User: One loop arginine on my target, a ribonuclease domain-containing protein from Serratia, is touched by both chains of my antibody Fv. How does the interface fit around it?

Target: MPPKEMKELHKTVDNIKLNRPAYARDGIEFENSYRISPNSQRLDTGSGPYREWTVKTPGVGNRGTRRIVVDKATGKAYYSHDHYDSFIEIDLSGWK

Starting Fv: VH: QVQLQESGPGLVKPSETLSLTCTVSGFSISDYHLHWVRQAPGKGLEWLGVIRNGIFTGYNTPFTSRLTISVDTSKNQFSLKLSSVTAADTAVYYCARATSDGFGHWGQGTLVTVSS VL: EIVLTQSPDFQSVTPKEKVTITCRASQSVDYELHWYQQKPDQSPKLLIKHISQLASGIPSRFSGSGSGTDFTLTINSLEAEDAATYYCQQVISDPVTFGQGTKLEIK

In silico complex, binder last:
């Protein structure tokens, strides 16, 4: 991951830990039924509720497509660079 | 069952404060983004503001000096106060609950008329 | 502020006809574009979410498409119950904004 993108990811992780929204819609409940395409990955339907947080895309003036989604019940976090089409589990505790 | 219901006086005198309450059931106001939207007779929808997770407010620019959104978590209610009203503030007022999928649940709306 | 401009403002339509309503944004709204249906004396109802996904209980004759700044709501075979006002909405940035509305009525 490029350094500028990694810096933005770290800022969002900090915002999540501090419950500090940077964008108007940060911390909103994420409906795990959203699909950008028929084959979009889904998070575990038996888990949640989920909260979404914006990861700034460098050089883009709006929210862009990058998100972290946090499972409120378990604390597990997932990163999507493609507006919820795919997710990679990330470890919020490891970002110190 | 998710429900939202607006309540308050239907008639307000010019220069006074319009005050409305949205009572919600089936969810906690601290878990969602909750919005106020209004619609003047024969006109379109106008966003007024939001309270996010029971704490963080945001207001549409024309209303920042007159609008207050607040919450009473013990009653599962959030409220709107709009000061210094004029006839231009006559509208149906809606409360709505938002998720990542948009405004999926709306109250019935309540008409507020501003008239002497 | 992101301005949403709908076209047309109103349209008189015949049942079974294909109806197309457009929404143009003054800047990109990515995937945060939703459509609402409002019948007289009723609250708005979420119709299409994220450009193209039908909300729960919405008939398949409704569809949405578009990207970036240009969006379309289509009713493939109009039914009488579809007479209503339709609004697009963006939620990518504050203030949340709606299009001015498109009223459909039956001929």
């Amino acid at each position: 991951m490029p350094p500028k993108e990694m810096k933005e990811l770290h800022k969002t992780v900090d915002n999540i830990k501090l419950n500090r929204p940077a964008y108007a819609r940060d911390g909103i409940e994420f409906e795990n039924s959203y699909r950008i395409s028929p084959n979009s990955q889904r998070l575990d339907t038996g888990s949640g509720p989920y909260r979404e947080w914006t990861v700034k895309t460098p050089g883009v003036g709006n929210r862009g497509t990058r998100r972290i989604v946090v499972d409120k019940a378990t604390g597990k976090a997932y990163y999507s660079h493609d507006h919820y089409d795919s997710f990679i589990e990330i470890d919020l505790s490891g970002w110190k | 069952q998710v429900q939202l219901q607006e309540s308050g006086p239907g008639l307000v005198k010019p220069s006074e404060t319009l005050s409305l309450t949205c009572t919600v059931s089936g969810f906690s106001i601290s878990d969602y983004h909750l919005h106020w939207v209004r619609q003047a007779p024969g006109k379109g929808l106008e966003w007024l503001g939001v309270i996010r997770n029971g704490i963080f407010t945001g207001y549409n620019t024309p209303f920042t000096s007159r609008l207050t959104i607040s919450v009473d978590t013990s009653k599962n209610q959030f409220s709107l106060k709009l000061s210094s009203v004029t006839a231009a503030d006559t509208a149906v007022y809606y409360c709505a609950r938002a998720t990542s999928d948009g405004f999926g649940h709306w109250g019935q709306g309540t008409l507020v008329t501003v008239s002497s | 502020e992101i301005v949403l401009t709908q076209s047309p403002d109103f349209q008189s339509v015949t049942p079974k006809e294909k109806v197309t309503i457009t929404c143009r944004a003054s800047q990109s709204v990515d995937y945060e574009l939703h459509w609402y249906q409002q019948k007289p004396d009723q609250s708005p109802k979420l119709l299409i979410k994220h450009i193209s996904q039908l909300a729960s209980g919405i008939p398949s004759r409704f569809s949405g498409s578009g990207s970036g700044t240009d969006f379309t709501l289509t009713i493939n075979s109009l039914e009488a119950e579809d007479a209503a006002t339709y609004y697009c909405q963006q939620v990518i940035s504050d203030p949340v904004t709606f299009g001015q509305g498109t009223k459909l009525e039956i001929k």

Reply: That is target Arg25, met by heavy-chain His33 and Thr99 and light-chain Val91, with each chain numbered sequentially. The heavy chain also follows the target from Ile28 to Glu31, while the light chain reaches target Tyr34, Arg63, Arg67 and His83. All structures and outcomes here are computed predictions, untested by experiment.

User: Is light-chain V96T predicted to strengthen or weaken binding?

Reply: It is predicted to strengthen it greatly, and this mutant becomes the parent. Neither valine nor threonine keeps a target contact at this CDR-L3 position. Nearby, however, the backbones of light-chain Val91 and Ile92 gain hydrogen bonds to target Arg63, and heavy-chain His33 settles against target Gly27. The small polar side chain may help indirectly, by adjusting the loop's shape.

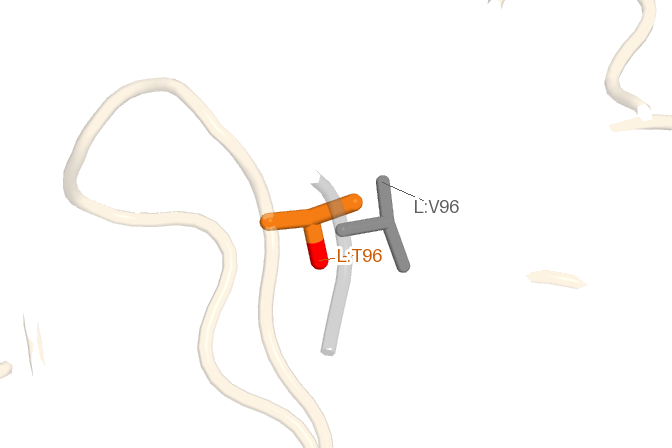
Light-chain V96T, with the old side chain gray and the new one orange; target residues, blue in other close-ups, are too distant to appear. Dashes in these pictures mark polar contacts in a single prediction; some don't hold up in repeat predictions, and the text doesn't count them.

User: What does heavy-chain T99G do to affinity?

Reply: Predicted affinity falls sharply, so the parent stays. Glycine preserves the backbone hydrogen bond from CDR-H3 to target Arg25, but loses threonine's packing against target Glu29 and Glu31 and its hydrogen bond to Glu31. Those losses probably explain the drop, perhaps along with a floppier loop.

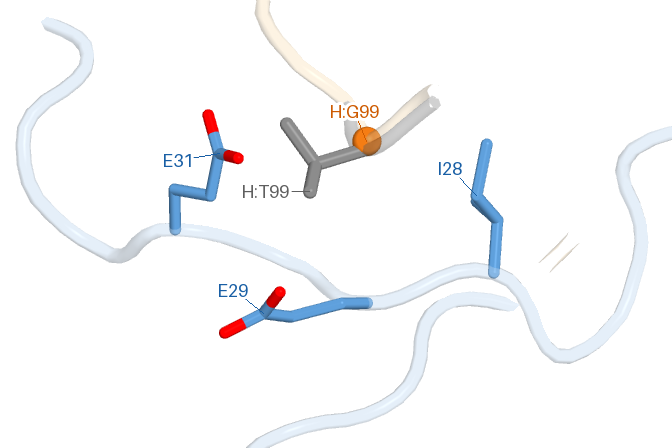
Heavy-chain T99G beside target Ile28, Glu29 and Glu31.

User: Would ordering heavy-chain R52K + light-chain Q53N give me a better binder?

Reply: No, the prediction is an equivalent binder, and neither swap is kept. In CDR-H2, lysine gives up arginine's contact with target Ala24 and sits near the similarly charged target Arg51. In CDR-L2, the shorter amide still rests on target Tyr34 and hydrogen-bonds to the Arg35 backbone.

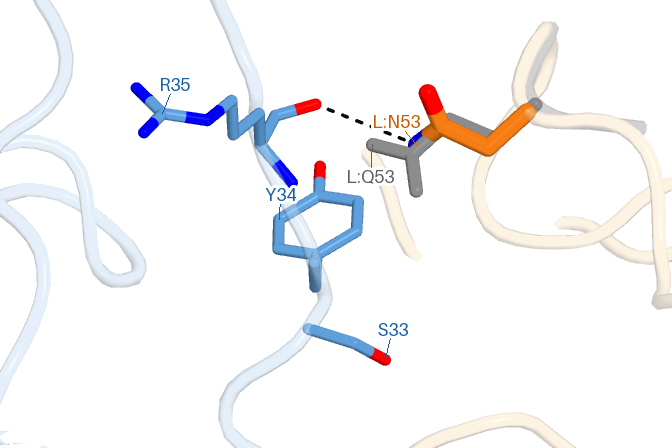
Light-chain Q53N with target Ser33, Tyr34 and Arg35.

User: Assess whether heavy-chain N53A + light-chain T96I damages binding.

Reply: It does; modelled binding suffers, and the parent stands. The CDR-H2 asparagine only grazes target Gly27, and alanine has no lasting contact. Isoleucine brushes target Arg25, while light-chain Asp94 loses its packing and hydrogen bond with target Ala24. Returning a hydrophobic residue to light-chain position 96 may unsettle CDR-L3, though either swap could contribute.

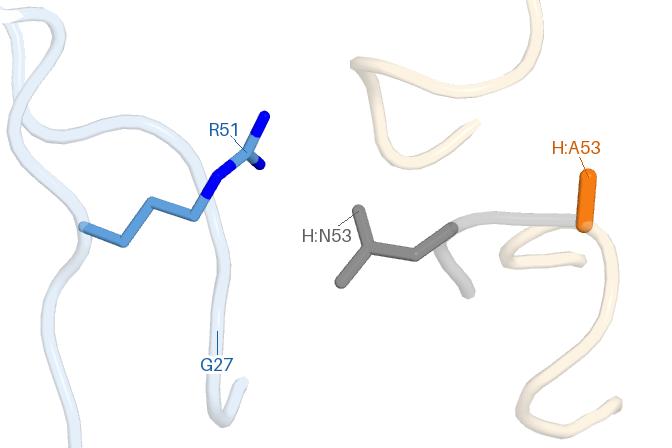
Heavy-chain N53A near target Gly27 and Arg51.

User: With heavy-chain D101K + light-chain E32Y, would binding suffer?

Reply: Yes, predicted binding suffers badly, and both are dropped. In the parent, light-chain Glu32 forms salt bridges with target Arg63 and Arg67 and a hydrogen bond with His83. Heavy-chain Asp101 hydrogen-bonds to target Ser33 and lies against Glu31 despite their shared charge. The mutant has no reliable pose, so its contacts are unknown. Removing the arginines' acidic partner is a plausible cause.

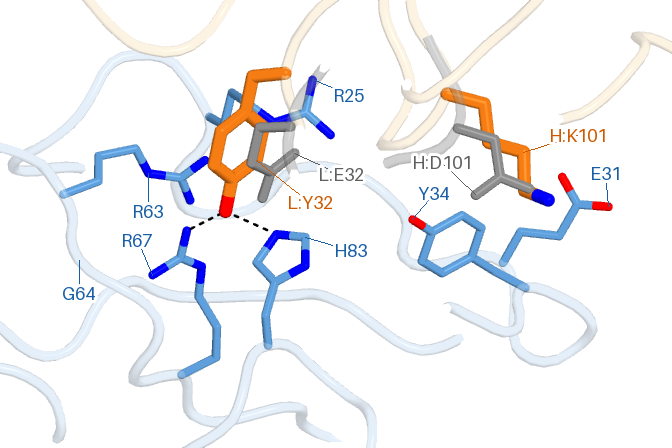
Heavy-chain D101K + light-chain E32Y among target Glu31, Arg63, Arg67 and His83.

User: Does heavy-chain H33L + R52F weaken or strengthen binding?

Reply: It weakens computed binding greatly, leaving the parent in place. His33 in CDR-H1 nestles against target Arg25, Gly27 and Ile28 and hydrogen-bonds to the Asp26 backbone; heavy-chain Arg52 touches target Ala24. This mutant cannot be placed with confidence. Two hydrophobic replacements may be a poor match for exposed polar backbone.

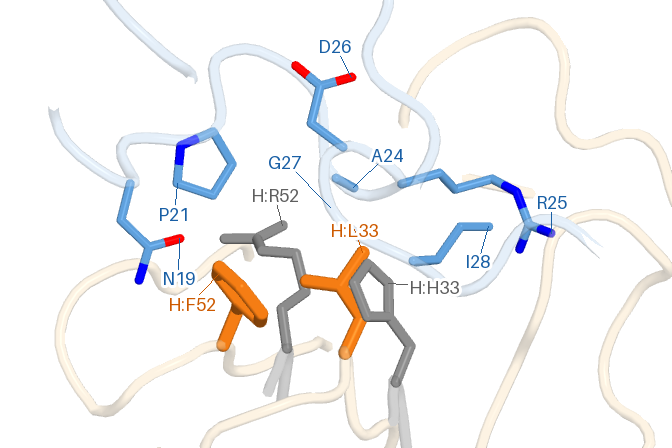
Heavy-chain H33L + R52F along target Ala24 through Ile28.

User: Is heavy-chain S100N + light-chain V91T expected to strengthen or weaken binding?

Reply: It is expected to strengthen it, and both swaps enter the parent. Like serine, the CDR-H3 asparagine pairs backbones with target Glu29, leans on Phe30 and hydrogen-bonds to the Glu31 backbone. The CDR-L3 threonine keeps valine's contacts with target Arg25 and Arg63. Light-chain Glu32 now sits near target Glu52, another acid, so the contacts do not explain the gain.

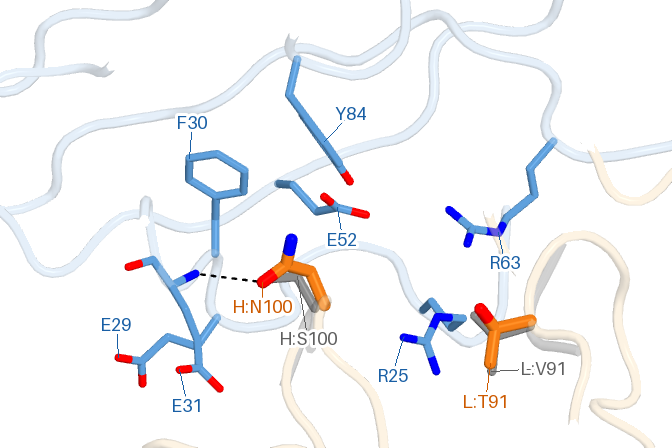
Heavy-chain S100N + light-chain V91T with target Arg25, Glu29, Phe30, Glu31 and Arg63.

User: Evaluate the effect of heavy-chain G58Y + light-chain S28A on affinity.

Reply: Predicted affinity increases, making this the parent. Tyrosine reaches from CDR-H2 to target Ala24, where glycine has no steady contact. In CDR-L1, alanine loses serine's backbone hydrogen bond to target Asn62. Heavy-chain His33 trades a hydrogen bond to the target backbone at Ala24 for one at Ile28. Heavy-chain Arg52 loses both a bond to target Gly27 and its closeness to the positive target Arg51. The aromatic packing may help, but neither swap is seen alone.

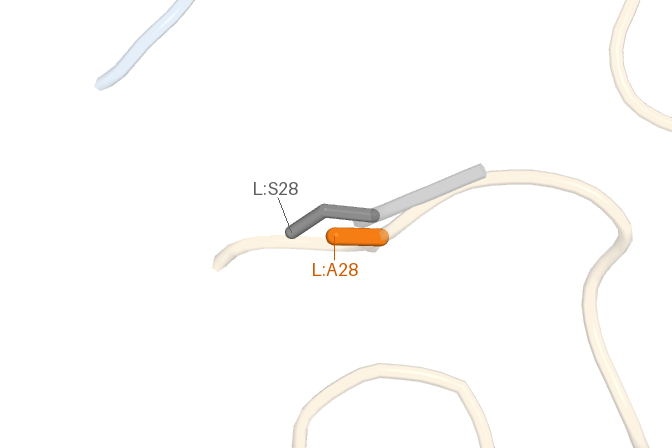
Light-chain S28A, with no target residue near enough to draw.

User: Would light-chain D94I give me a better binder than I have now?

Reply: No, a much worse one is predicted, so Asp94 stays. Isoleucine still touches target Ala24 but cannot make aspartate's hydrogen bond to its backbone. Heavy-chain His33 also switches a bond from target Ile28 back to Ala24, and heavy-chain Phe56 now meets that alanine. The aspartate appears to hold this target loop in register.

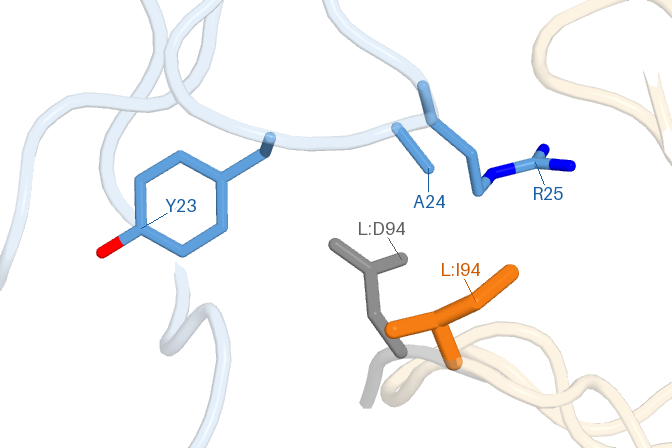
Light-chain D94I beside target Tyr23, Ala24 and Arg25.

User: Does heavy-chain D31Q damage binding?

Reply: It doesn't; modelled binding is stable, and the parent is unchanged. Both residues hydrogen-bond to target Arg51 through the CDR-H1 backbone, which probably explains why the charge is dispensable.

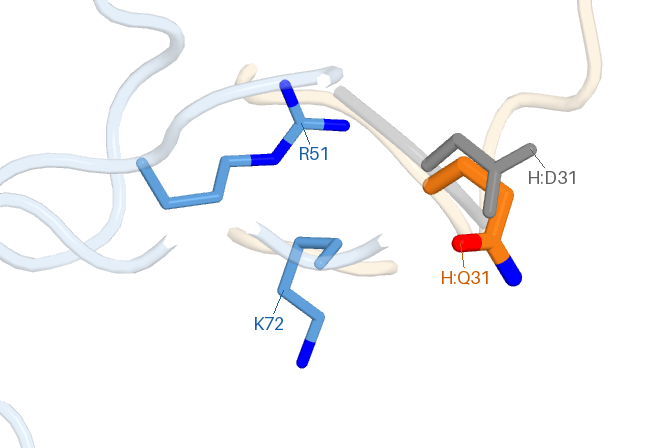
Heavy-chain D31Q near target Arg51 and Lys72.

User: If I make heavy-chain V50N + Y58N, does binding suffer?

Reply: Yes, it is predicted to suffer, so neither carries forward. Asn50 turns valine's glancing contact with target Ala24 into a hydrogen bond to that residue's backbone, and heavy-chain Asn58 still touches the alanine. The new bond may not repay the loss of two larger nonpolar surfaces in CDR-H2.

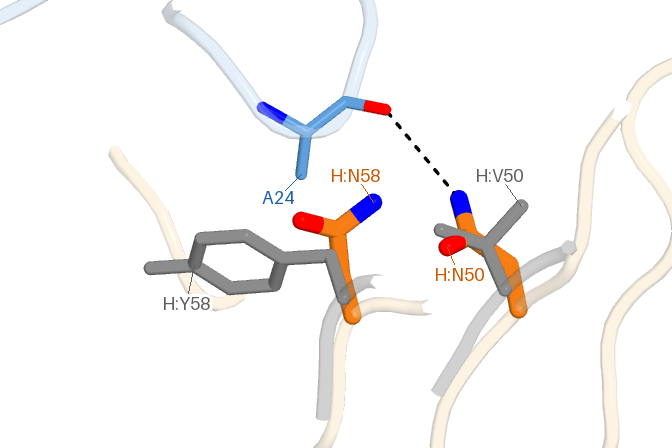
Heavy-chain V50N + Y58N around target Ala24.

User: Does heavy-chain Y58D + light-chain S93R weaken or strengthen binding?

Reply: It weakens predicted binding severely, and the parent remains. Aspartate scarcely reaches target Ala24, where tyrosine packs. Arginine replaces serine's faint contact with target Asn62 with a hydrogen bond to the Gly61 backbone, and light-chain Tyr31 gains contact with target Thr65. Losing the ring fits the previous result, although either new charge could be costly.

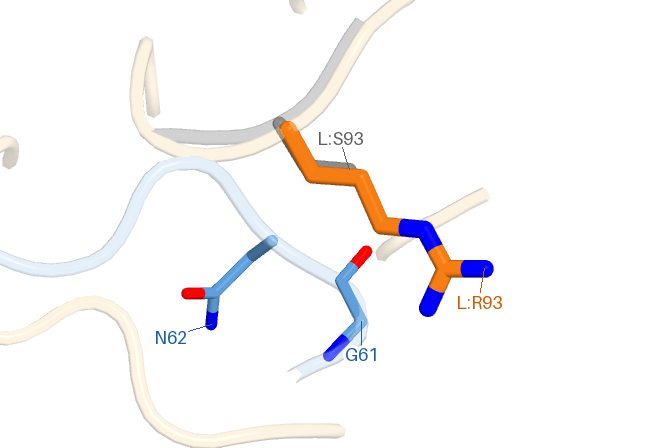
Light-chain S93R with target Gly61 and Asn62.

User: Is light-chain D30Y predicted to strengthen or weaken binding?

Reply: Neither; predicted binding stays about the same, and the parent keeps aspartate. Tyrosine extends this CDR-L1 contact from target Thr65 to include Gly64, but the extra coverage apparently brings no net benefit.

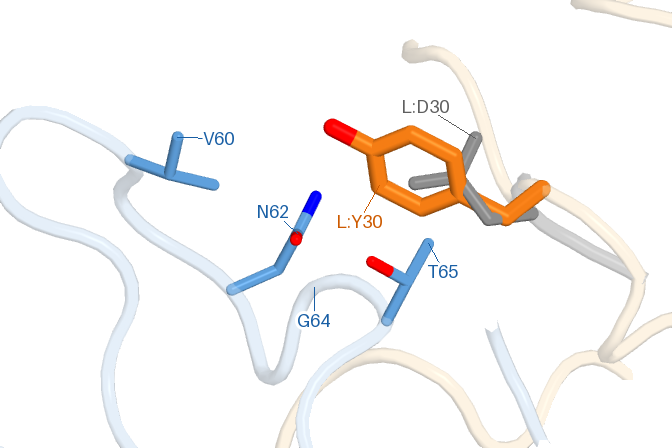
Light-chain D30Y near target Val60, Asn62, Gly64 and Thr65.

User: How does heavy-chain D31N + D101Y affect affinity?

Reply: Computed affinity decreases, so the pair is set aside. Asn31 retains the backbone bond to target Arg51. Heavy-chain Tyr101 removes a like-charge pairing with target Glu31 and gains a backbone bond to Arg25, but loses the bond to Ser33. Target Glu31 then forms a salt bridge with light-chain Lys49 and loses contact with heavy-chain Thr99. Given T99G and the tolerated D31Q, that disruption is the likelier cause.

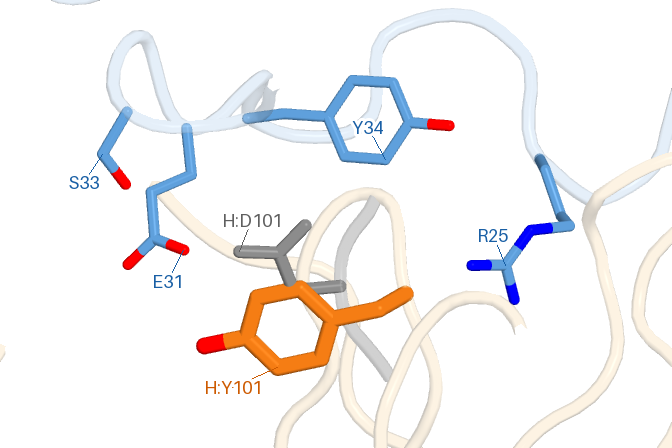
Heavy-chain D101Y among target Arg25, Glu31, Ser33 and Tyr34.

User: Would ordering heavy-chain H33Y + N100S get me a better binder?

Reply: No, the prediction is a far worse binder, and the parent holds. Serine makes the same contacts as asparagine. Tyrosine keeps histidine's bond to target Asp26 and its packing against Gly27 and Ile28, but loses the Arg25 contact and the bond to the Ile28 backbone. The larger ring may fit poorly, though undoing S100N could also matter.

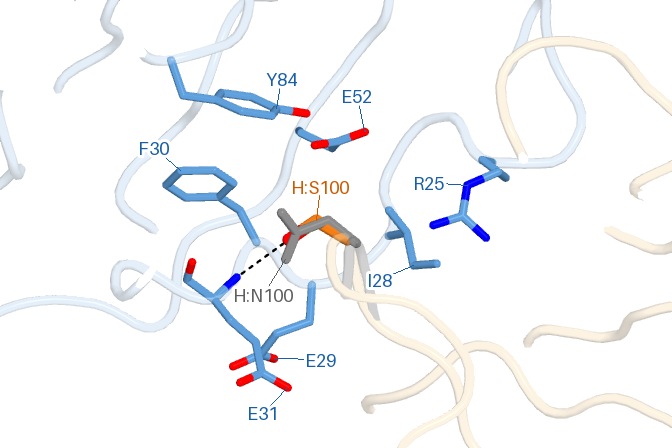
Heavy-chain N100S beside target Glu29, Phe30 and Glu31.

User: Which design comes out best overall?

Reply: The one carrying heavy-chain G58Y + S100N and light-chain S28A + V91T + V96T. It is predicted to bind far better than the start, with a confidently modelled interface.

Its sequence: VH: QVQLQESGPGLVKPSETLSLTCTVSGFSISDYHLHWVRQAPGKGLEWLGVIRNGIFTYYNTPFTSRLTISVDTSKNQFSLKLSSVTAADTAVYYCARATNDGFGHWGQGTLVTVSS VL: EIVLTQSPDFQSVTPKEKVTITCRASQAVDYELHWYQQKPDQSPKLLIKHISQLASGIPSRFSGSGSGTDFTLTINSLEAEDAATYYCQQTISDPTTFGQGTKLEIK

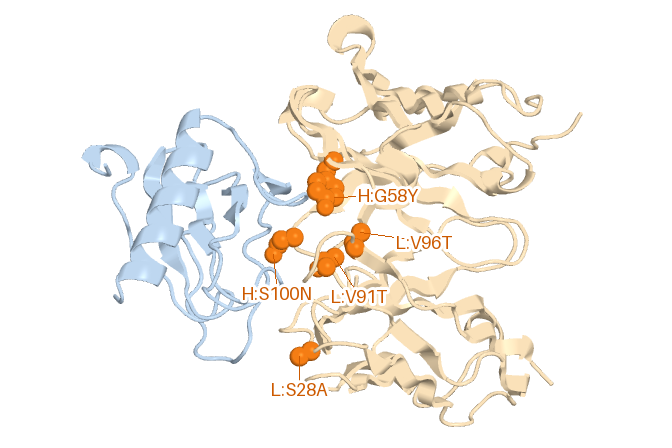
The whole final complex, with the target pale blue, the binder pale orange and side chains that differ from the start as orange spheres.

User: What does this target want from a binder?

Reply: The predictions favor compact hydrogen-bonding side chains along target Ala24 to Glu31: histidine at heavy-chain 33, threonine at heavy-chain 99 and aspartate at light-chain 94. Away from direct contact, they prefer threonine at light-chain 96. Single swaps support those last three choices.

Paired swaps suggest keeping an aromatic ring at heavy-chain 58 against target Ala24, aspartate at heavy-chain 101 near target Ser33, and glutamate at light-chain 32 facing target Arg63 and Arg67. Heavy-chain Asn100 and light-chain Thr91 are favored together, while heavy-chain 31 and light-chain 30 allow some variation.

The predictions argue against stripping the side chain from heavy-chain Thr99, replacing the central polar residues with hydrophobic or bulky ones, and giving up established contacts just to add a hydrogen bond or remove a like-charge pairing.